Designing a minibinder against a DUF1858 protein

The target is a DUF1858 domain-containing protein from Lactobacillales, and the sequence used here may be just one domain of it.

Target sequence: MIQIKATTSVYDLVQAYPEIREIMVGIGFTKIAEPGMLNSVGRFVDLTKGARLMGIPFSTIQEAFAQAGYEVITDDK

The binder is an 87-residue helical minibinder.

Starting design: SYEEEIEELLEILINVVLYFFERKKKGKKKKKKAKKILKKLKKNPEDADALKEIRELVEEGGDEDDGVYEMIQIIIERMLEVIAKAQ

The predicted pose of the binder on its target:
């Protein structure tokens, strides 16, 4: 699995792994996944903040990314 | 926790509102007004009246087709929901 940090901006995540935009759409992050929004608001939103905006459990995000081959890391320790 | 959630939402709101007015043609005065209101929110994140003031200010300067405008409304509605749930 590819490791990604929960605190990396969604803009940076999609720059590194373009497939992540489609995963974001699949979990309901459709507005922030739009290219213009991603390049702007996406620079100060990460997956943790996205979960709070949507009012969904962070574990739901972790599971969706794991199914796509990405492990979401919340702590480097 | 409630405190962590409201502080994170406020952090997002501050960044997005300032970005919104930074890119407007006549945004300098509204950006200054927004900073004053956001300062109230920093002191009291549960200030629902200040949240509504930000909403009104953005609506005055906003194009309803602007995706950033929509994101600000989503953030404010979420913060108001979190505040109401804690009451």
């Amino acid at each position: 699995m590819i490791q990604i940090k929960a605190t990396t901006s969604v803009y940076d995540l999609v720059q590194a792994y373009p497939e992540i935009r489609e995963i974001m759409v699949g979990i309901g992050f459709t507005k922030i996944a739009e290219p213009g929004m991603l390049n702007s608001v996406g620079r100060f939103v990460d997956l943790t903040k996205g979960a709070r905006l949507m009012g969904i459990p962070f574990s739901t995000i972790q599971e969706a990314f794991a199914q796509a081959g990405y492990e979401v890391i919340t702590d480097d320790k | 926790s409630y405190e962590e959630e409201i502080e994170e939402l406020l952090e997002i709101l501050i960044n997005v509102v300032l970005y919104f007015f930074e890119r407007k043609k006549k945004g300098k005065k509204k950006k200054k007004k927004a900073k004053k209101i956001l300062k109230k929110l920093k002191k009291n994140p549960e200030d629902a009246d200040a949240l509504k003031e930000i909403r009104e200010l953005v609506e005055e300067g906003g194009d309803e087709d602007d995706g950033v405008y929509e994101m600000i409304q989503i953030i404010i509605e979420r913060m108001l929901e979190v505040i109401a749930k804690a009451q």

The site is mostly helical. It combines the target's nonpolar I32, M37, V41, F44, V45 and L53 with the basic K31, K49 and R52, along with S40, T48 and G55. The binder faces it with helices 1 and 4.

All structures and binding effects here are computed predictions, not measurements. Each variant is made from, and compared with, the best design so far, called the reference. Mutations are always in the binder.

Q: Binder G67, in helix 4, only grazes the target's M37. Is any binding benefit predicted from G67K?

A: No benefit and no harm, so the starting design remains the reference. The lysine lies against M37 and forms a salt bridge with the target's E34. An exposed ion pair may gain little over contact with water.

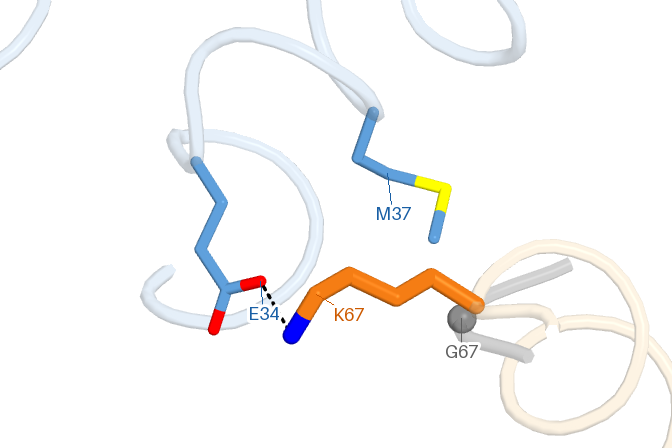
G67K beside target E34 and M37, with the old side chain in gray, the new one in orange and target residues in blue. Throughout, dashed lines are the polar contacts of just the one model drawn; only those that persist from model to model count as bonds in the text.

Q: Binder E5, in helix 1, rests against the target's R52, and I75, in helix 4, against its L53. Is the binder improved by E5L together with I75E?

A: It appears not; predicted binding worsens sharply, and the pair is dropped. Both new side chains keep the same neighbours, but binder I12 loses touch with L53. Removing an acid beside arginine and placing one against leucine could each be costly, and this variant cannot separate the two.

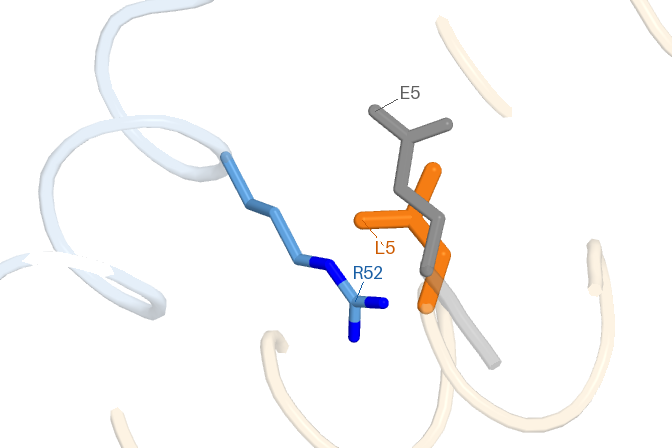
E5L beside target R52.

Q: Binder E5 touches the target's R52, while L9, a turn along helix 1, touches both R52 and L53. Could you assess whether E5D with L9P makes a better or a worse binder?

A: Neither; predicted binding stays comparable, and the reference stands. Neither new residue holds a steady contact, but binder E4 now meets the target's R52, E8 meets K49 and I12 meets V45. These contacts may compensate, which could explain the tolerance for proline, usually a helix breaker.

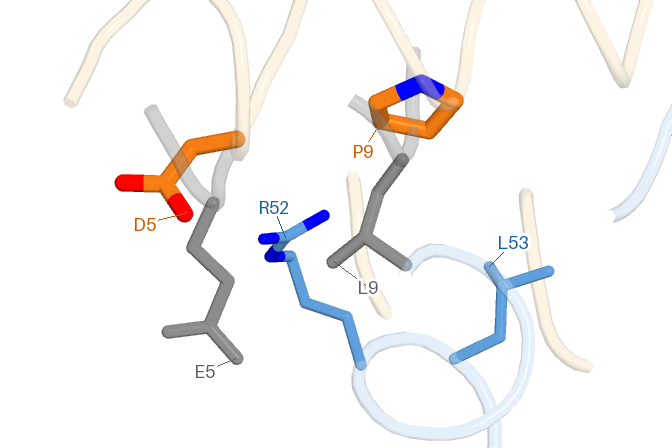
L9P and E5D with target R52 and L53.

Q: Binder I75 sits against the target's L53. How should the I75Y variant be ranked against the reference?

A: Far below it in predicted binding, so isoleucine stays. The variant cannot be placed reliably on the target. A large ring with a polar tip probably does not fit where isoleucine meets leucine.

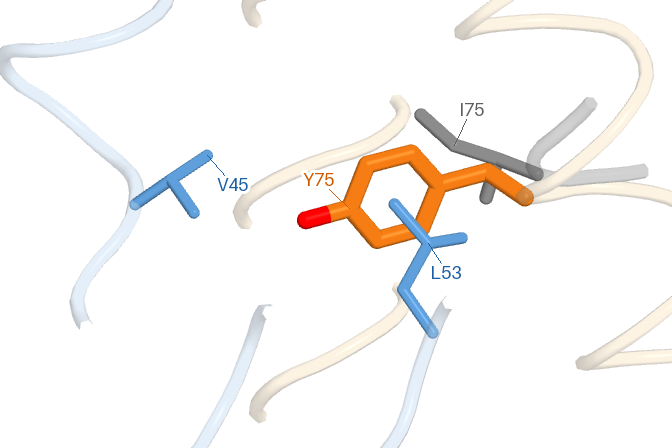
I75Y with target V45 and L53.

Q: How would I75V, which shortens that same side chain next to the target's L53, change the binder's engagement?

A: It weakens predicted engagement and is not kept. Valine still reaches L53, but in helix 1 the binder's I12 loses the target's L53 and V16 loses V41. With tyrosine also faring poorly, this suggests that position 75 needs a closely fitted nonpolar group that helps seat both helices.

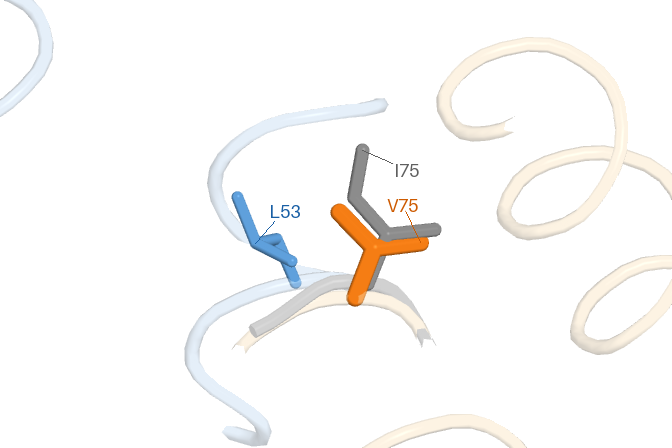
I75V beside target L53.

Q: Binder R78, in helix 4, hydrogen-bonds to the backbone of the target's R52 and leans on L53. What is the effect of R78F on how well the binder recognises the target?

A: Predicted recognition suffers badly, and arginine stays. No dependable bound arrangement emerges. Phenylalanine is nonpolar enough for L53, but its side chain cannot donate a hydrogen bond, which is probably part of the loss.

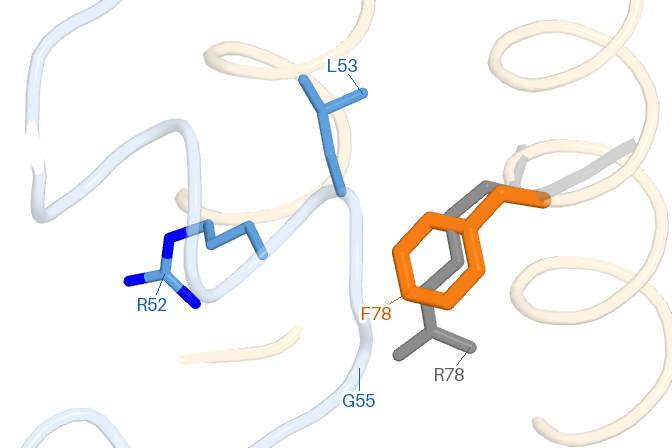
R78F laid onto the earlier design's pose, with target R52, L53 and G55.

Q: Is any binding benefit predicted from R78Q, which puts an amide in place of the arginine that holds the target's R52 backbone and L53?

A: None. It is a liability, though a milder one than phenylalanine, and is set aside. Glutamine hydrogen-bonds to the backbone of L53 instead, while binder E5 gains a salt bridge with R52 and E8 touches K49. Arginine's length probably lets it bond to the backbone and cover L53 at once, which the shorter donor does not manage.

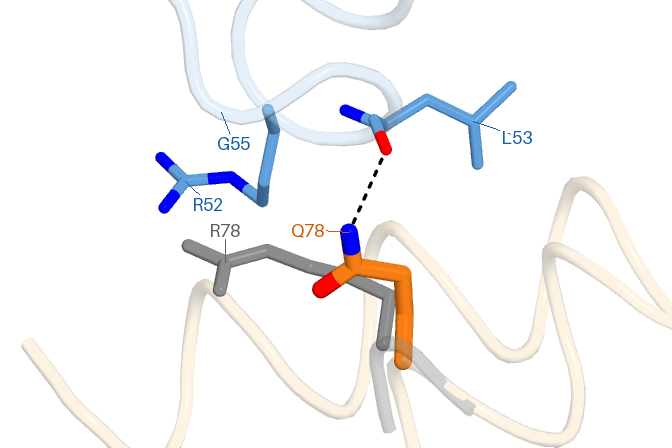
R78Q with target R52, L53 and G55.

Q: Binder Y19, in helix 1, lies against the target's S40. Is the binder improved by Y19F?

A: It appears not; predicted binding hardly changes, and tyrosine is retained. Phenylalanine touches S40 and also the target's F44. The hydroxyl seems to contribute little.

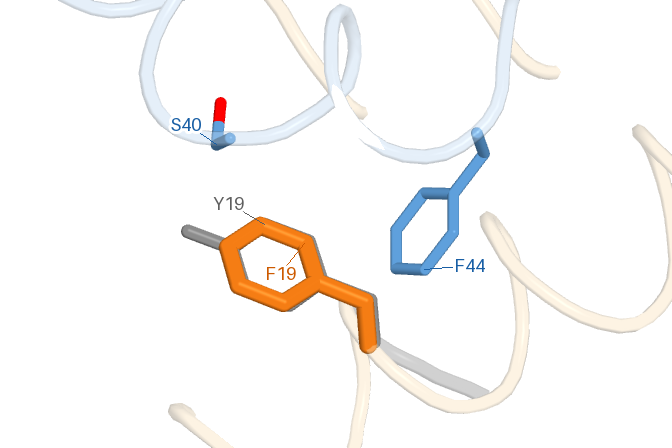
Y19F with target S40 and F44.

Q: In helix 4, binder M71 contacts the target's M37, and R78 holds the R52 backbone and L53. Do M71R and R78Y together make a better or a worse binder?

A: A much worse binder, by prediction, and neither is kept. The complex has no trustworthy arrangement. Tyrosine may fail as phenylalanine does at 78, and a charge beside M37 may add to the damage, but their shares are unknown.

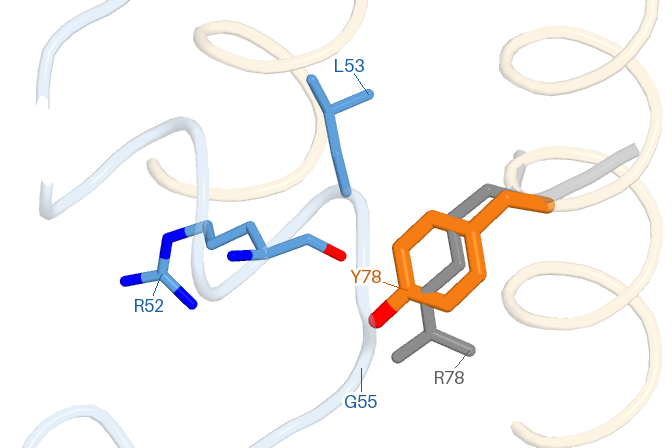
R78Y laid onto the earlier design's pose, with target R52, L53 and G55.

Q: Binder I6, in helix 1, has no lasting contact with the target. Where does I6L rank in binding?

A: Level with the reference in the prediction, so isoleucine stays. Leucine also keeps clear of the target, and a conservative swap away from the interface would be expected to matter little.

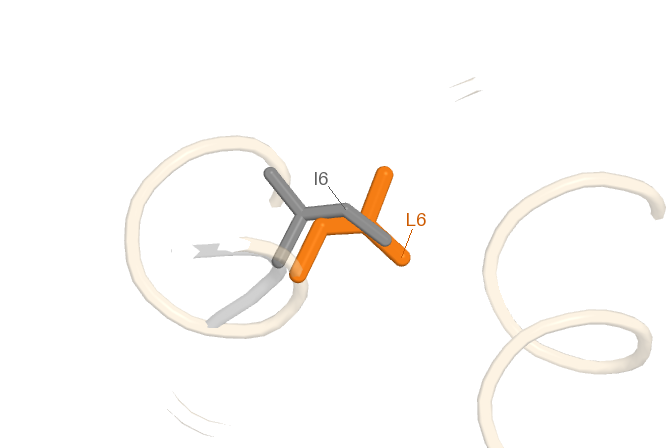
I6L, with no target residue close enough to be drawn.

Q: Binder V16, in helix 1, meets the target's V41. How would V16L change engagement?

A: It greatly weakens predicted engagement, and valine stays. The variant finds no convincing position on the target. Both residues are nonpolar, so shape is the likely problem: the longer leucine may hold the helix off the surface.

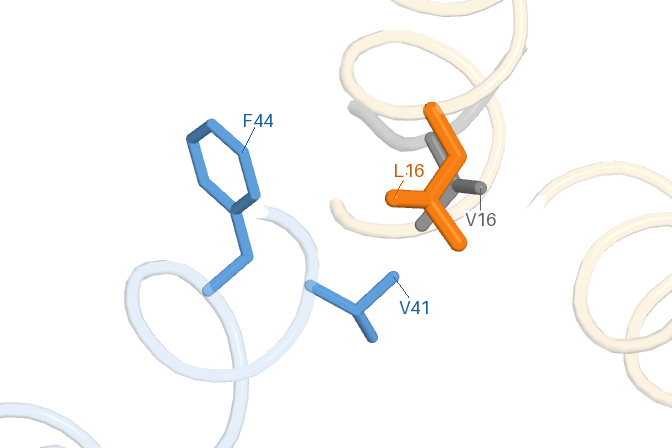
V16L with target V41 and F44.

Q: Binder E5 lies alongside the target's R52. Can you help me understand the effect of E5K on recognition?

A: Recognition is predicted to suffer severely, and the mutation is discarded. Lysine still touches R52 but brings a positive charge close to it, and binder I12 loses the target's L53. Repulsion is the likely cause, consistent with the tolerance of the earlier variant carrying aspartate here.

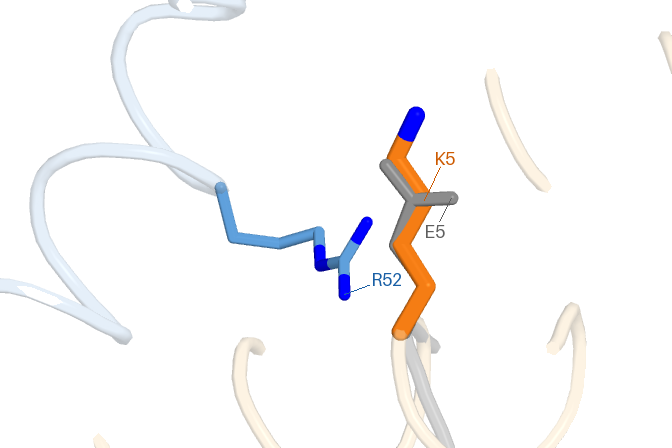
E5K beside target R52.

Q: Binder I12, in helix 1, touches the target's K49 and L53. Any binding benefit from I12L?

A: Yes, a predicted benefit, and this variant becomes the reference. Leucine rests on the target's F44 instead, and binder V68, in helix 4, gains contact with V41. Moving the side-chain branch farther from the backbone seems to let the binder settle better onto this nonpolar patch.

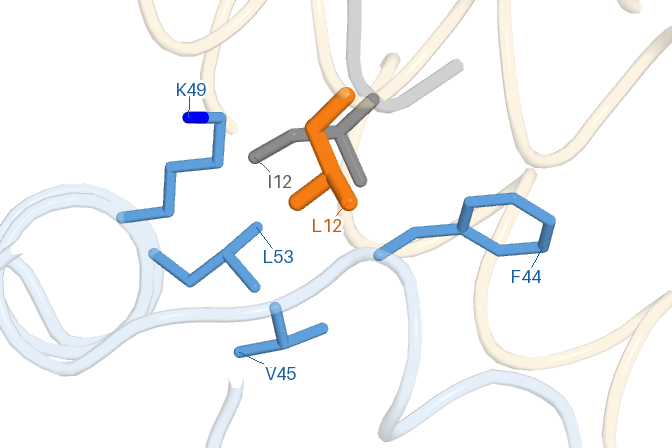
I12L with target F44, V45, K49 and L53.

Q: Binder L12 now lies on the target's F44. Is the binder improved by L12N?

A: It appears not; predicted binding worsens greatly, and leucine stays. The bound arrangement becomes uncertain. Asparagine is roughly leucine's shape but polar, so this position probably needs a hydrophobic side chain, as both leucine and isoleucine are.

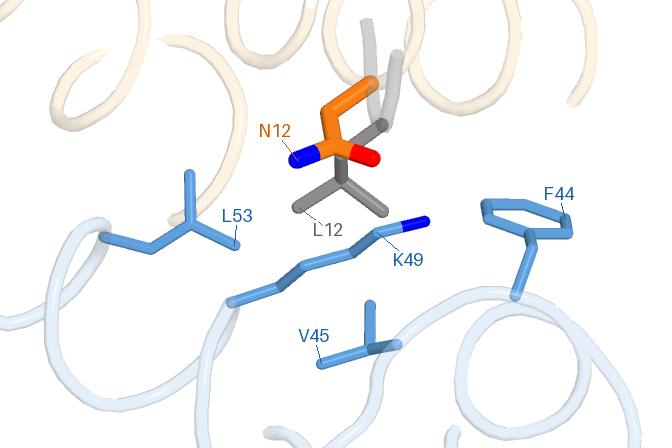
L12N with target F44, V45, K49 and L53.

Q: Binder N15, in helix 1, touches the target's F44, and E70, in helix 4, lies against its K31 in a salt bridge. Could you assess whether N15D with E70Q makes a better or a worse binder?

A: A better binder, according to the prediction, and both mutations enter the reference. Aspartate keeps the F44 contact, while glutamine stays against K31 and trades the salt bridge for a hydrogen bond. A neutral amide may be easier to shield from water there, but this variant alone cannot assign the credit.

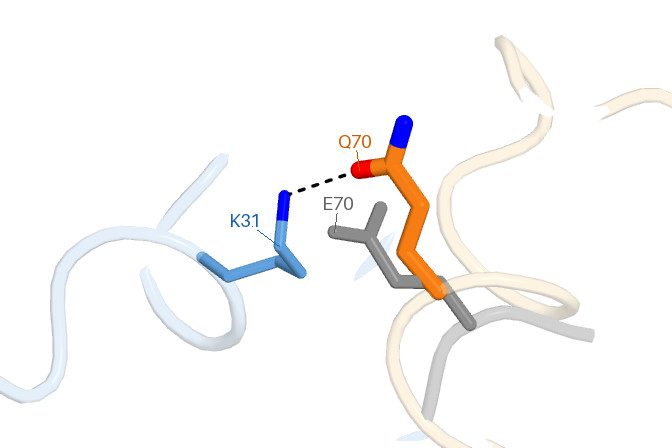
E70Q beside target K31.

Q: Binder E8, in helix 1, rests on the target's R52 and forms a salt bridge with it. How should E8D be ranked against the reference?

A: Above it in predicted binding, so it is carried forward. Aspartate keeps the salt bridge and lies against the target's K49, and binder M71 gains contact with I32. The shorter acid may allow a closer fit without giving up the charge pairing.

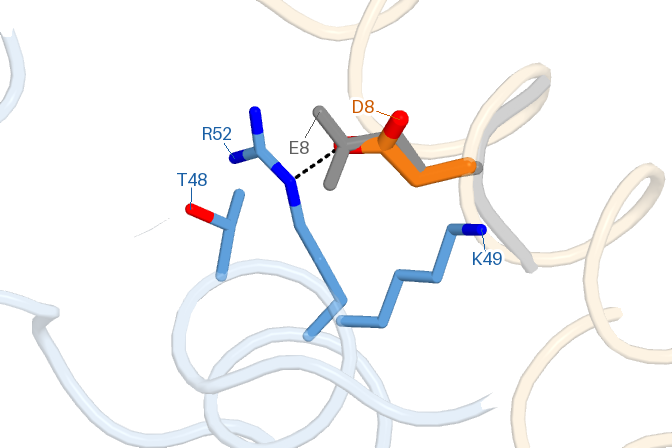
E8D with target T48, K49 and R52.

Q: Binder E5 still sits against the target's R52. How would E5R change engagement?

A: It weakens predicted engagement, and glutamate stays. The new arginine only brushes the target's R52 and D76, and binder E4 loses its salt bridge with R52. As with lysine, a positive charge seems to disturb the acidic cluster around that target arginine.

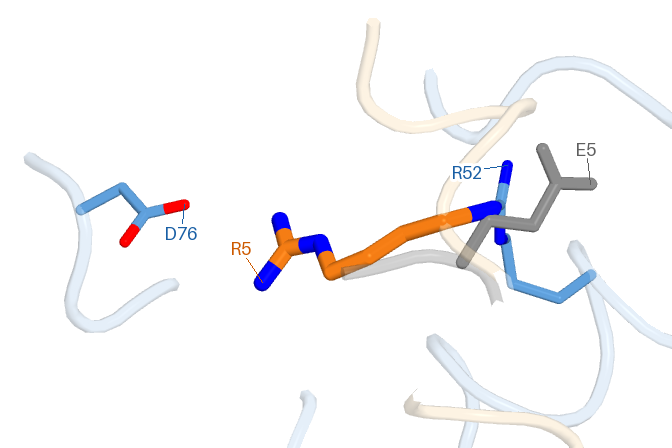
E5R with target R52 and D76.

Q: In the current reference, binder Y19 touches the target's F44 as well as S40. What does Y19F do to recognition in this setting?

A: Predicted recognition looks essentially the same, and tyrosine remains. Phenylalanine keeps both contacts, again suggesting that the hydroxyl is dispensable.

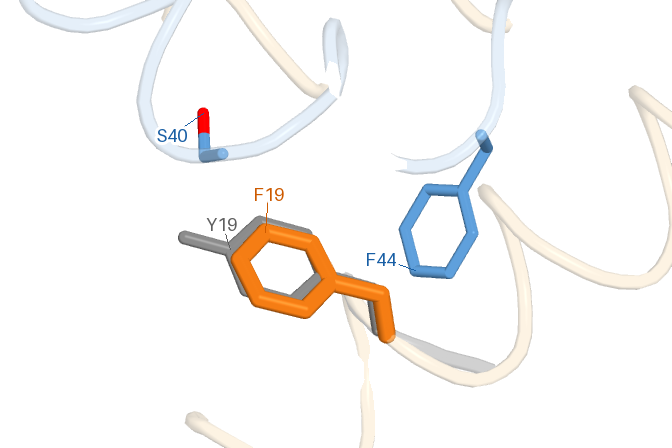
Y19F with target S40 and F44.

Q: Binder D15 lies against the target's F44. Any binding benefit from D15N, which restores the original residue?

A: No benefit and no harm are predicted, so aspartate stays. Asparagine makes the same contact. Since the charge here seems unimportant, E70Q is the likelier source of the earlier paired gain, though it is never tested alone.

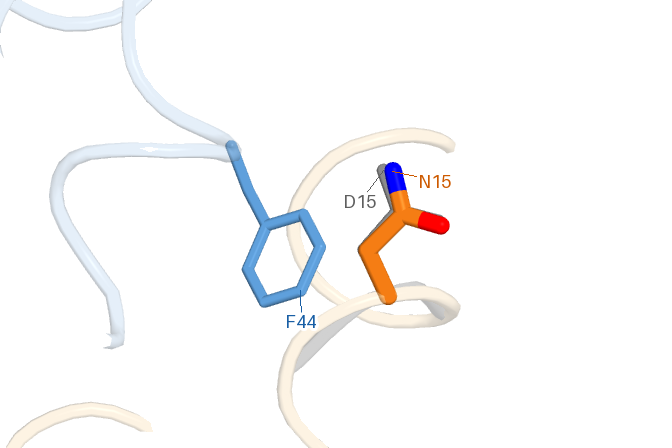
D15N beside target F44.

The best design overall carries E8D, I12L, N15D and E70Q. Its predicted binding is far better than that of the start, and its interface is modelled with confidence.

Final design: SYEEEIEDLLELLIDVVLYFFERKKKGKKKKKKAKKILKKLKKNPEDADALKEIRELVEEGGDEDDGVYQMIQIIIERMLEVIAKAQ

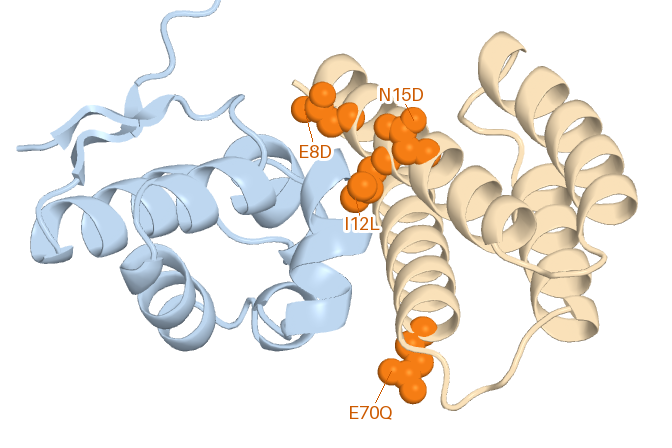
The whole final complex, with the target in pale blue, the binder in pale orange and the side chains that differ from the start as orange spheres.

What the predictions favor on this target is a closely fitted nonpolar centre. Binder position 12 does best with leucine on the target's F44, position 16 with valine on V41, and position 75 with isoleucine on L53. Binder V68, M71 and I74 extend that surface toward the target's V41, I32, M37 and L53, although none is changed on its own.

Around the centre, the predictions favor acids in helix 1 facing the target's K49 and R52: E4, E5, E11 and the short D8. In helix 4, they favor arginine at 78, bonded to the R52 backbone and covering L53, and probably glutamine at 70 beside K31. Position 15 accepts asparagine or aspartate, and position 19 tyrosine or phenylalanine.

The changes to avoid, by these predictions, are a positive charge at 5, a polar residue at 12, extra length at 16, a smaller or much bulkier residue at 75, and an aromatic ring or shorter donor at 78. An added salt bridge, such as the one from lysine at 67, need not improve predicted binding.